# Sequence replacements in a nanobody against 6-carboxy-5,6,7,8-tetrahydropterin synthase

The target is 6-carboxy-5,6,7,8-tetrahydropterin synthase from Parvularcula.

Target sequence: MFEQRYRFHFEAAHQLGANVQDKEHPYAHVHGHSFEVYLILRGEELGPKGWLTDFSRVRQTADDIHALLDHRYLNDIEGLELPTLERLALFIFEKAKPALEKLAAVEVNRPSLGEQVRYEA

Starting nanobody, numbered sequentially rather than by an antibody scheme: QVQLVESGGGLVQPGRSLRLSCAASGYTASKYIMAWYRQAPGKQRELVASITSDGSAEYADSVKGRFTISRDNGKNTVYLQMNSLKPEDTAVYYCNVAVHDYWGQGTQVTVSS

Backbone model:
């Protein structure tokens, strides 16, 4: 079993006010964060060129997702109206999976807050 | 902004070939992973093939060895060469930018005796 991991970052704003009833809750306001993402691929068989998946394809997939999310207000993106880390991880997985057959998991972190979510398919 | 127009569908007998084209407009098409999807009546839309900006292709198992995806970045066009067509390939075929929700109108492929 081989595992490939690819890390990328993006900057975005979000608001979780709809998730909380107390407007004094820290999540009730718009926040900007650096997000760290891992694309995690798994498989047992290598292709003819000796890799699981070409990292250039993984990188291009990450770049395409970065273009969707970077410098955006996540709440305005269809499918991310309630942009918890859990929903973001699932969203990224579903956008990347068509380009990455062996994609097995996505991790999304907010390093400044020490918060981390992993979606495993 | 990406605009996608598919062409080349039709009615063919099993064992024959068709070549689909997807003409894209906008600079983003040449830098993105492009994909072909298909949707048969009563079924979910499924990925058929994808291709990176530098020409690396991946395929669904059901079409591997029969279909070839290619691109001509000078023409902003993605192609799907479909050989040895089977009745189960009957579907509407859609071109898509792999990580975006931009879709063409689709082109019908019907394979029947």
């Amino acid at each position: 079993m081989f595992e490939q991991r690819y890390r990328f970052h993006f900057e975005a704003a979000h608001q979780l006010g709809a998730n909380v009833q107390d407007k004094e809750h820290p999540y009730a306001h718009v926040h900007g964060h650096s997000f760290e993402v891992y694309l995690i691929l798994r498989g047992e068989e290598l292709g003819p060129k000796g890799w699981l998946t070409d990292f250039s394809r993984v990188r291009q997939t990450a770049d395409d997702i970065h273009a969707l999310l970077d410098h955006r207000y996540l709440n305005d993106i269809e499918g991310l109206e309630l942009p918890t880390l859990e929903r973001l991880a699932l969203f990224i997985f579903e956008k990347a999976k068509p380009a990455l057959e062996k994609l097995a998991a996505v991790e999304v972190n907010r390093p400044s807050l020490g918060e981390q979510v992993r979606y495993e398919a | 902004q990406v605009q996608l127009v598919e062409s080349g569908g039709g009615l063919v007998q099993p064992g024959r070939s068709l070549r689909l084209s997807c003409a894209a407009s906008g600079y983003t098409a040449s830098k993105y992973i492009m994909a072909w999807y298909r949707q048969a009546p009563g079924k979910q839309r499924e990925l058929v093939a994808s291709i990176t900006s530098d020409g690396s292709a991946e395929y669904a198992d059901s079409v591997k060895g029969r279909f070839t995806i290619s691109r001509d970045n000078g023409k902003n066009t993605v192609y799907l060469q479909m050989n040895s067509l089977k009745p189960e390939d009957t579907a509407v075929y859609y071109c898509n930018v792999a990580v975006h929700d931009y879709w063409g109108q689709g082109t019908q492929v019907t394979v029947s005796s």

All structures and binding outcomes here are computed predictions, not laboratory measurements.

## Round 1

In the starting nanobody, the first reference, CDR2 residue T52 rests against target R57, and S53 hydrogen-bonds to target Q60. Do T52→Q and S53→L compromise recognition?

Result: Yes, predicted recognition suffers, and no reliable pose emerges. The two longer side chains may crowd this stretch of target helix.

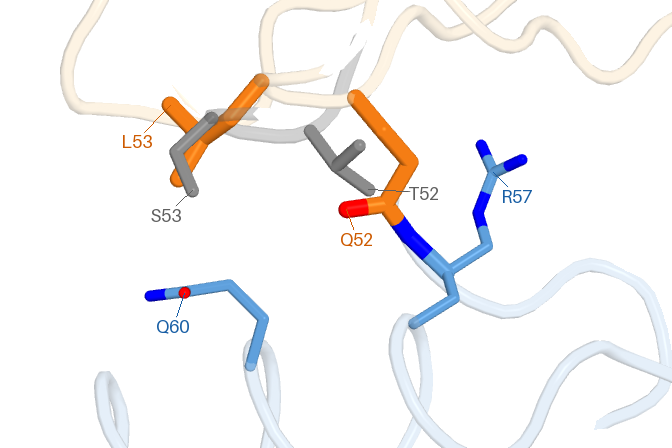
T52→Q and S53→L beside target R57 and Q60, with old side chains gray, new ones orange and target residues blue. The close-ups each come from a single predicted structure, whose polar contacts are dashed; a bond that most other predictions lack is treated as absent in the text.

## Round 2

The binder's S56 backbone hydrogen-bonds to target R57. In CDR3, V99 touches target D64, I65 and L68, and H100 also meets L68. With S56→D, V99→Y and H100→V, is binding stronger or weaker?

Result: Weaker, the model predicts. The new contacts are uncertain, but tyrosine may be too bulky for valine's place.

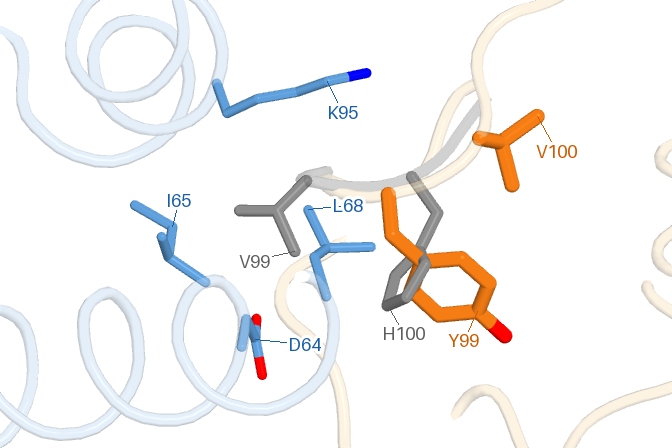
V99→Y and H100→V near target D64, I65, L68 and K95.

## Round 3

Y32 in CDR1 lies against target D64, while binder S53 hydrogen-bonds to target Q60. Do Y32→A and S53→N raise, lower or preserve binding?

Result: They lower predicted binding and leave the pose unsettled. Losing the aromatic ring is a plausible cause, though the asparagine may contribute.

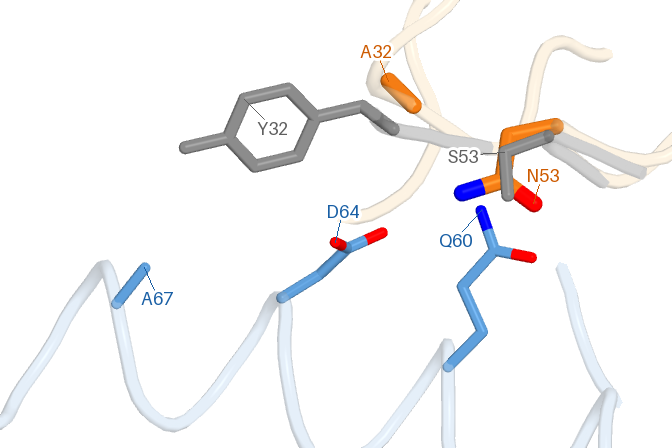
Y32→A and S53→N with target Q60, D64 and A67.

## Round 4

Binder S50 hydrogen-bonds to target R57. Binder E58 forms a salt bridge with that arginine but sits near the like-charged target E101. What do S50→E and E58→Q do to the strength of the complex?

Result: They weaken the modelled complex, which has no dependable pose. Glutamate may not fit where the small serine sits, despite its favorable charge.

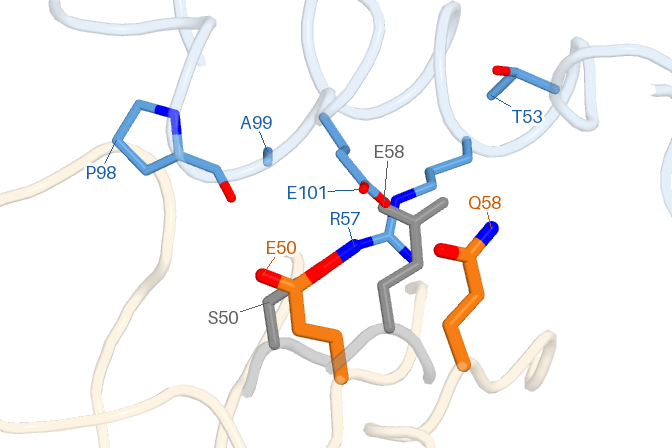
S50→E and E58→Q around target R57, P98 and E101.

## Round 5

I33 in CDR1 contacts target Q60, T61 and A99, and its backbone hydrogen-bonds to D64. D101 in CDR3 pairs with target K95. Do I33→V and D101→E compromise recognition?

Result: Yes, computed recognition declines, with no clear placement. Both replacements conserve chemistry, so side-chain length may matter at one or both sites.

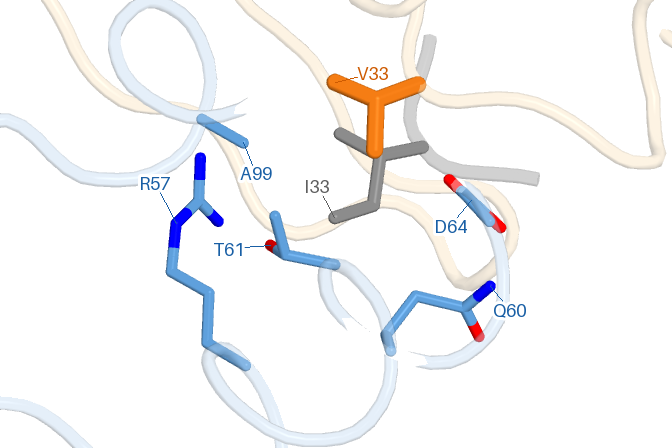
I33→V among target Q60, T61, D64 and A99.

## Round 6

Binder Y32 and I33 cover the target helix around Q60, T61 and D64, whereas binder D54 only grazes target S56. Is binding stronger or weaker with Y32→N, I33→N and D54→S?

Result: Weaker in the prediction. No trustworthy pose is found, but two small polar residues probably cover the helix less well than the large CDR1 pair.

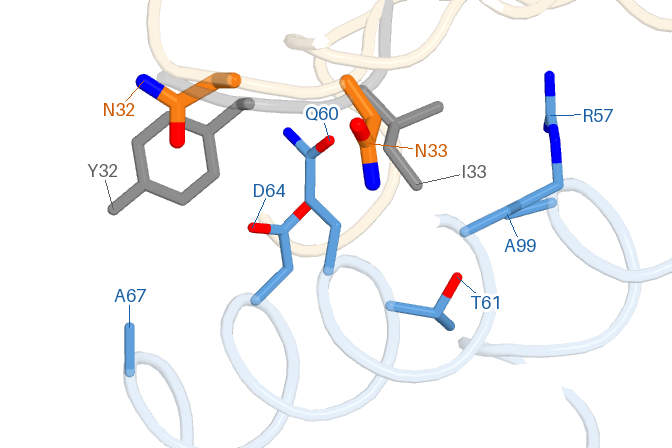
Y32→N and I33→N, overlaid on the reference pose, near target Q60, T61 and D64.

## Round 7

Binder E58 and D101 form salt bridges with target R57 and K95, respectively. Do E58→R and D101→E raise, lower or preserve binding?

Result: They lower expected binding. The geometry is unresolved, although an arginine facing target R57 would plausibly be repelled.

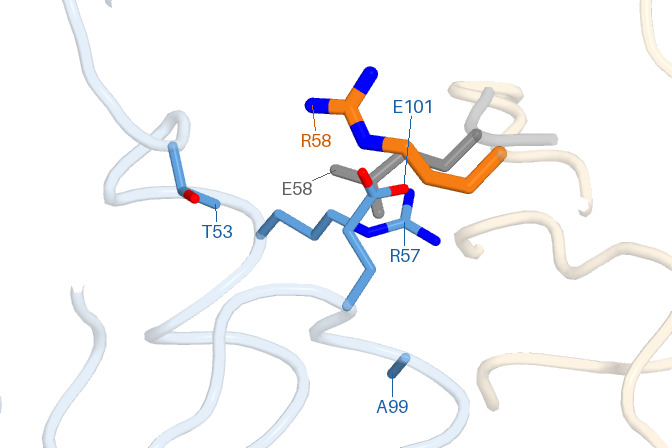
E58→R beside target R57, A99 and E101.

## Round 8

In CDR2, D54 brushes target S56, and the binder's own S56 bonds through its backbone to target R57. What do D54→H and S56→Y do to the strength of the complex?

Result: They are predicted to weaken it, leaving no convincing pose. Two rings may be hard to accommodate in this turn, or the negative charge may be missed.

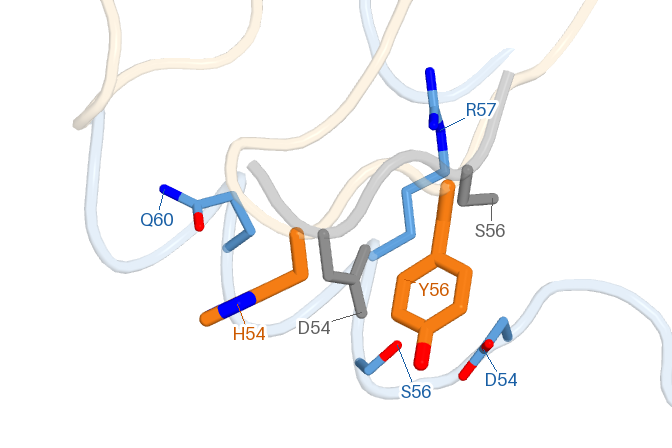
D54→H and S56→Y facing target D54, S56, R57 and Q60.

## Round 9

Binder Y32 touches target D64, binder E58 pairs with target R57, and binder V99 meets target D64, I65 and L68. Do Y32→F, E58→Q and V99→I compromise recognition?

Result: No, predicted recognition improves greatly, and this variant becomes the reference. F32 reaches target A67 as well as D64. I99 gives up target L68 but adds T61 and K95. Q58 still rests on target R57, losing both the salt bridge and the like-charge encounter with target E101. The binder's unchanged H100 gains contact with target A67 and a hydrogen bond to the backbone of D64. Fuller nonpolar packing probably helps, though no replacement can be credited alone.

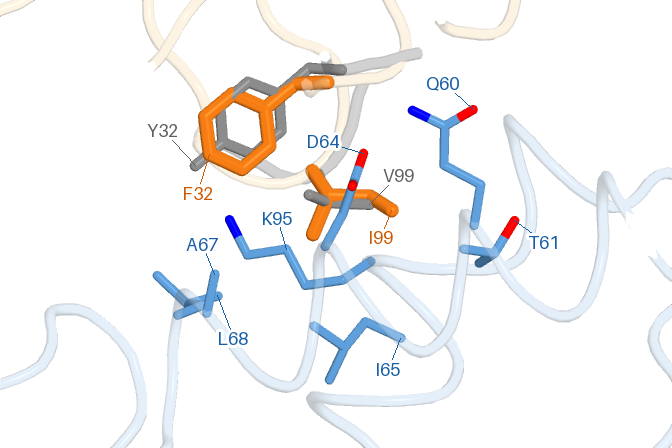
Y32→F and V99→I against target T61, D64, I65, A67 and K95.

## Round 10

Binder I99 nestles among target T61, D64, I65 and K95, and binder D101 forms a salt bridge with that lysine. Is binding stronger or weaker after I99→H and D101→Y?

Result: Far weaker by prediction, so the reference stands. The pose is uncertain, but a polar ring may suit isoleucine's site poorly, and tyrosine cannot supply the salt bridge.

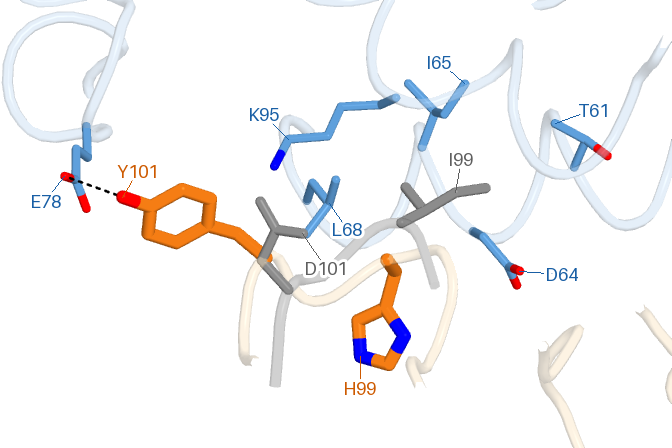
I99→H and D101→Y near target T61, D64, I65 and K95.

## Round 11

Binder F32 lies over target D64 and A67, and binder T52 leans on target R57. Do F32→A and T52→L raise, lower or preserve binding?

Result: They sharply lower modelled binding, with no reliable placement. Echoing rounds 1 and 3, the cause could be a larger residue at 52, the missing ring at 32, or both.

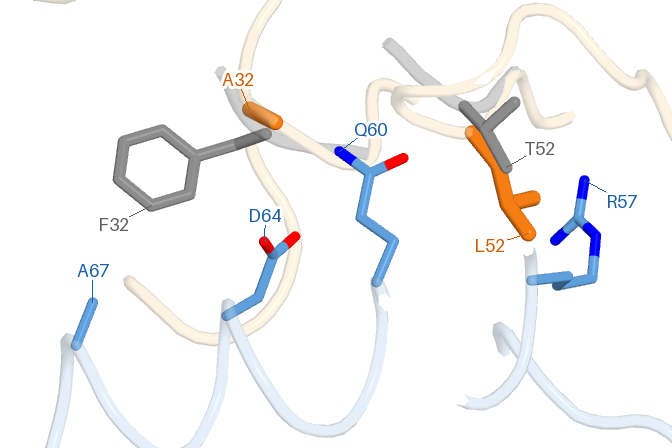
F32→A and T52→L, overlaid on the reference pose, with target R57, Q60, D64 and A67.

## Round 12

Neither S30 in CDR1 nor A98 in CDR3 makes lasting contact with the target. What do S30→N and A98→L do to the strength of the complex?

Result: They greatly strengthen the predicted complex, and both enter the reference. L98 reaches target P98 and A99, and binder I99 gains a backbone hydrogen bond to target K95. N30 still has no consistent partner, so the leucine's new nonpolar contact is the likelier explanation, although it is not tested alone.

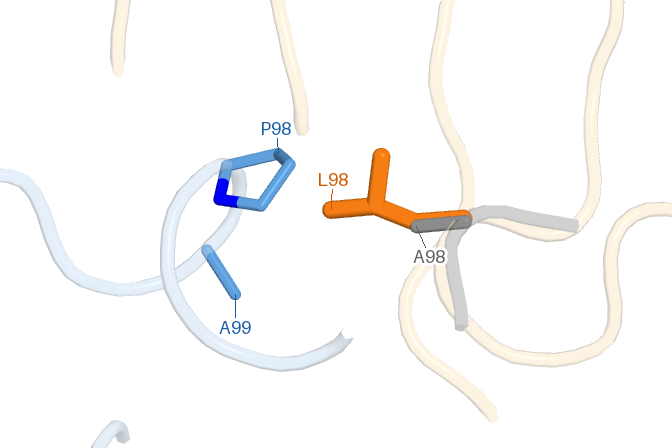
A98→L beside target P98 and A99.

## Round 13

Binder S53 hydrogen-bonds to target Q60 through both backbone and side chain, while binder S56 makes a backbone bond to target R57. Do S53→V and S56→N compromise recognition?

Result: No, computed recognition improves, and both are carried forward. The backbone bonds survive. V53 trades its side-chain bond for packing against Q60, while N56 adds packing and another hydrogen bond with R57. These gains appear to outweigh the lost bond.

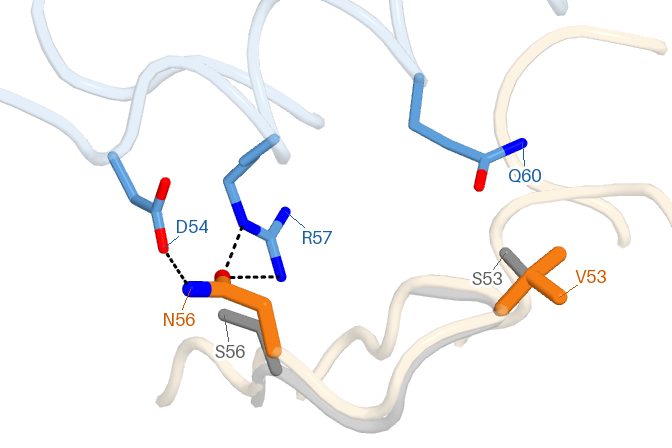
S53→V and S56→N with target D54, R57 and Q60.

## Round 14

Binder F32 covers target D64 and A67. Its neighbor I33 touches target Q60 and T61 and makes a backbone bond to D64. With F32→Y and I33→D, is binding stronger or weaker?

Result: Much weaker in the model, without a credible pose. Tyrosine is accommodated in the starting design, so suspicion falls mainly on placing a charge in a packed site near the acidic target D64.

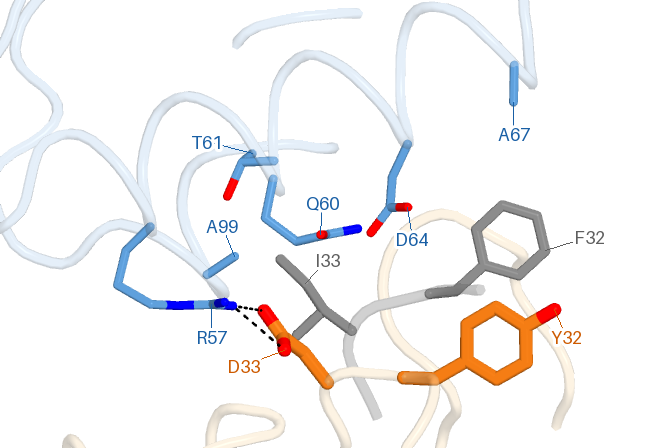
F32→Y and I33→D near target Q60, T61, D64 and A67.

## Round 15

Binder F32 sits on target D64 and A67, and binder L98 on target P98 and A99. Do F32→W and L98→E raise, lower or preserve binding?

Result: They lower predicted binding and are not kept. W32 retains both partners, whereas E98 touches P98 but loses A99. A carboxylate probably suits this nonpolar patch poorly, though a cost from the larger ring remains possible.

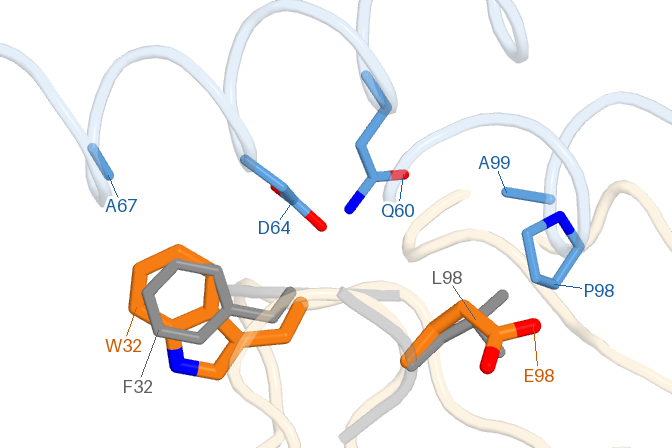
F32→W and L98→E against target D64, A67, P98 and A99.

## Round 16

Binder D54 skims target S56. Binder Q58 rests on target R57 and, in the current reference, hydrogen-bonds to the backbone of target P98. What do D54→N and Q58→E do to the strength of the complex?

Result: Nothing notable is predicted, and the reference stays. N54 remains peripheral, while E58 regains the R57 salt bridge and loses the P98 bond, perhaps an even trade.

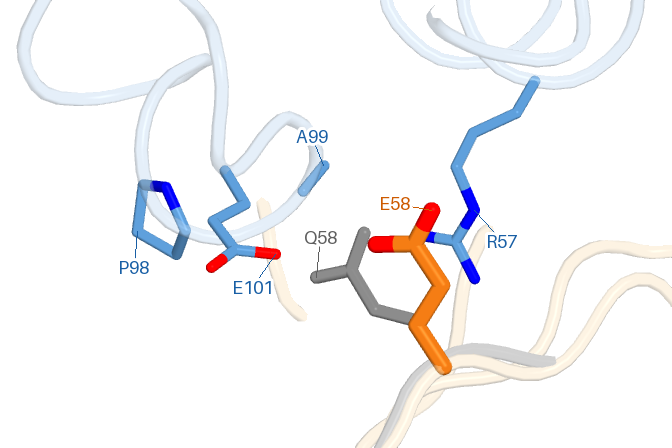
Q58→E beside target R57, P98 and E101.

## The final design and what this target wants

The best design comes from round 13 and is predicted to bind far better than the start. It carries S30→N, Y32→F, S53→V, S56→N, E58→Q, A98→L and V99→I.

Final sequence: QVQLVESGGGLVQPGRSLRLSCAASGYTANKFIMAWYRQAPGKQRELVASITVDGNAQYADSVKGRFTISRDNGKNTVYLQMNSLKPEDTAVYYCNVLIHDYWGQGTQVTVSS

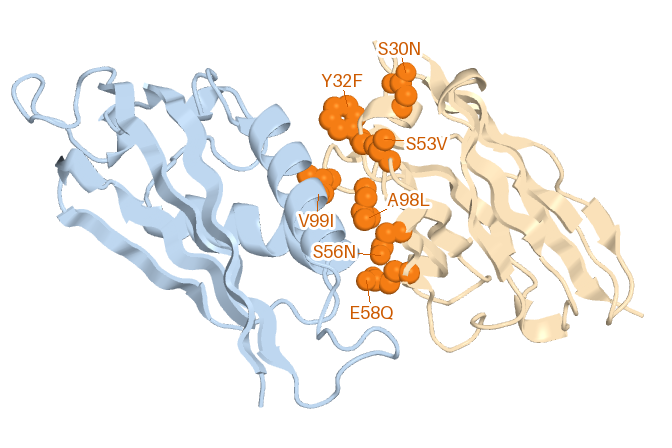
The final complex, with the target pale blue, the binder pale orange and side chains that differ from the start as orange spheres.

The predictions favor nonpolar coverage of the target's helices: binder F32 over D64 and A67, I33 against Q60 and T61, L98 on P98 and A99, and I99 among T61, D64, I65 and K95. Binder H100 extends this surface to target L68, and framework L47 also meets target P98.

Around target R57, they favor small binder residues at 50 and 52, asparagine at 56, and either glutamine or glutamate at 58. Valine at binder position 53 suits target Q60.

Because replacements always come in groups, the warnings are tentative. The predictions disfavor binders that lose the ring at 32, shorten or polarize 33, enlarge 50 or 52, put arginine at 58, add charge at 98, place a ring at 99, or replace the aspartate at 101.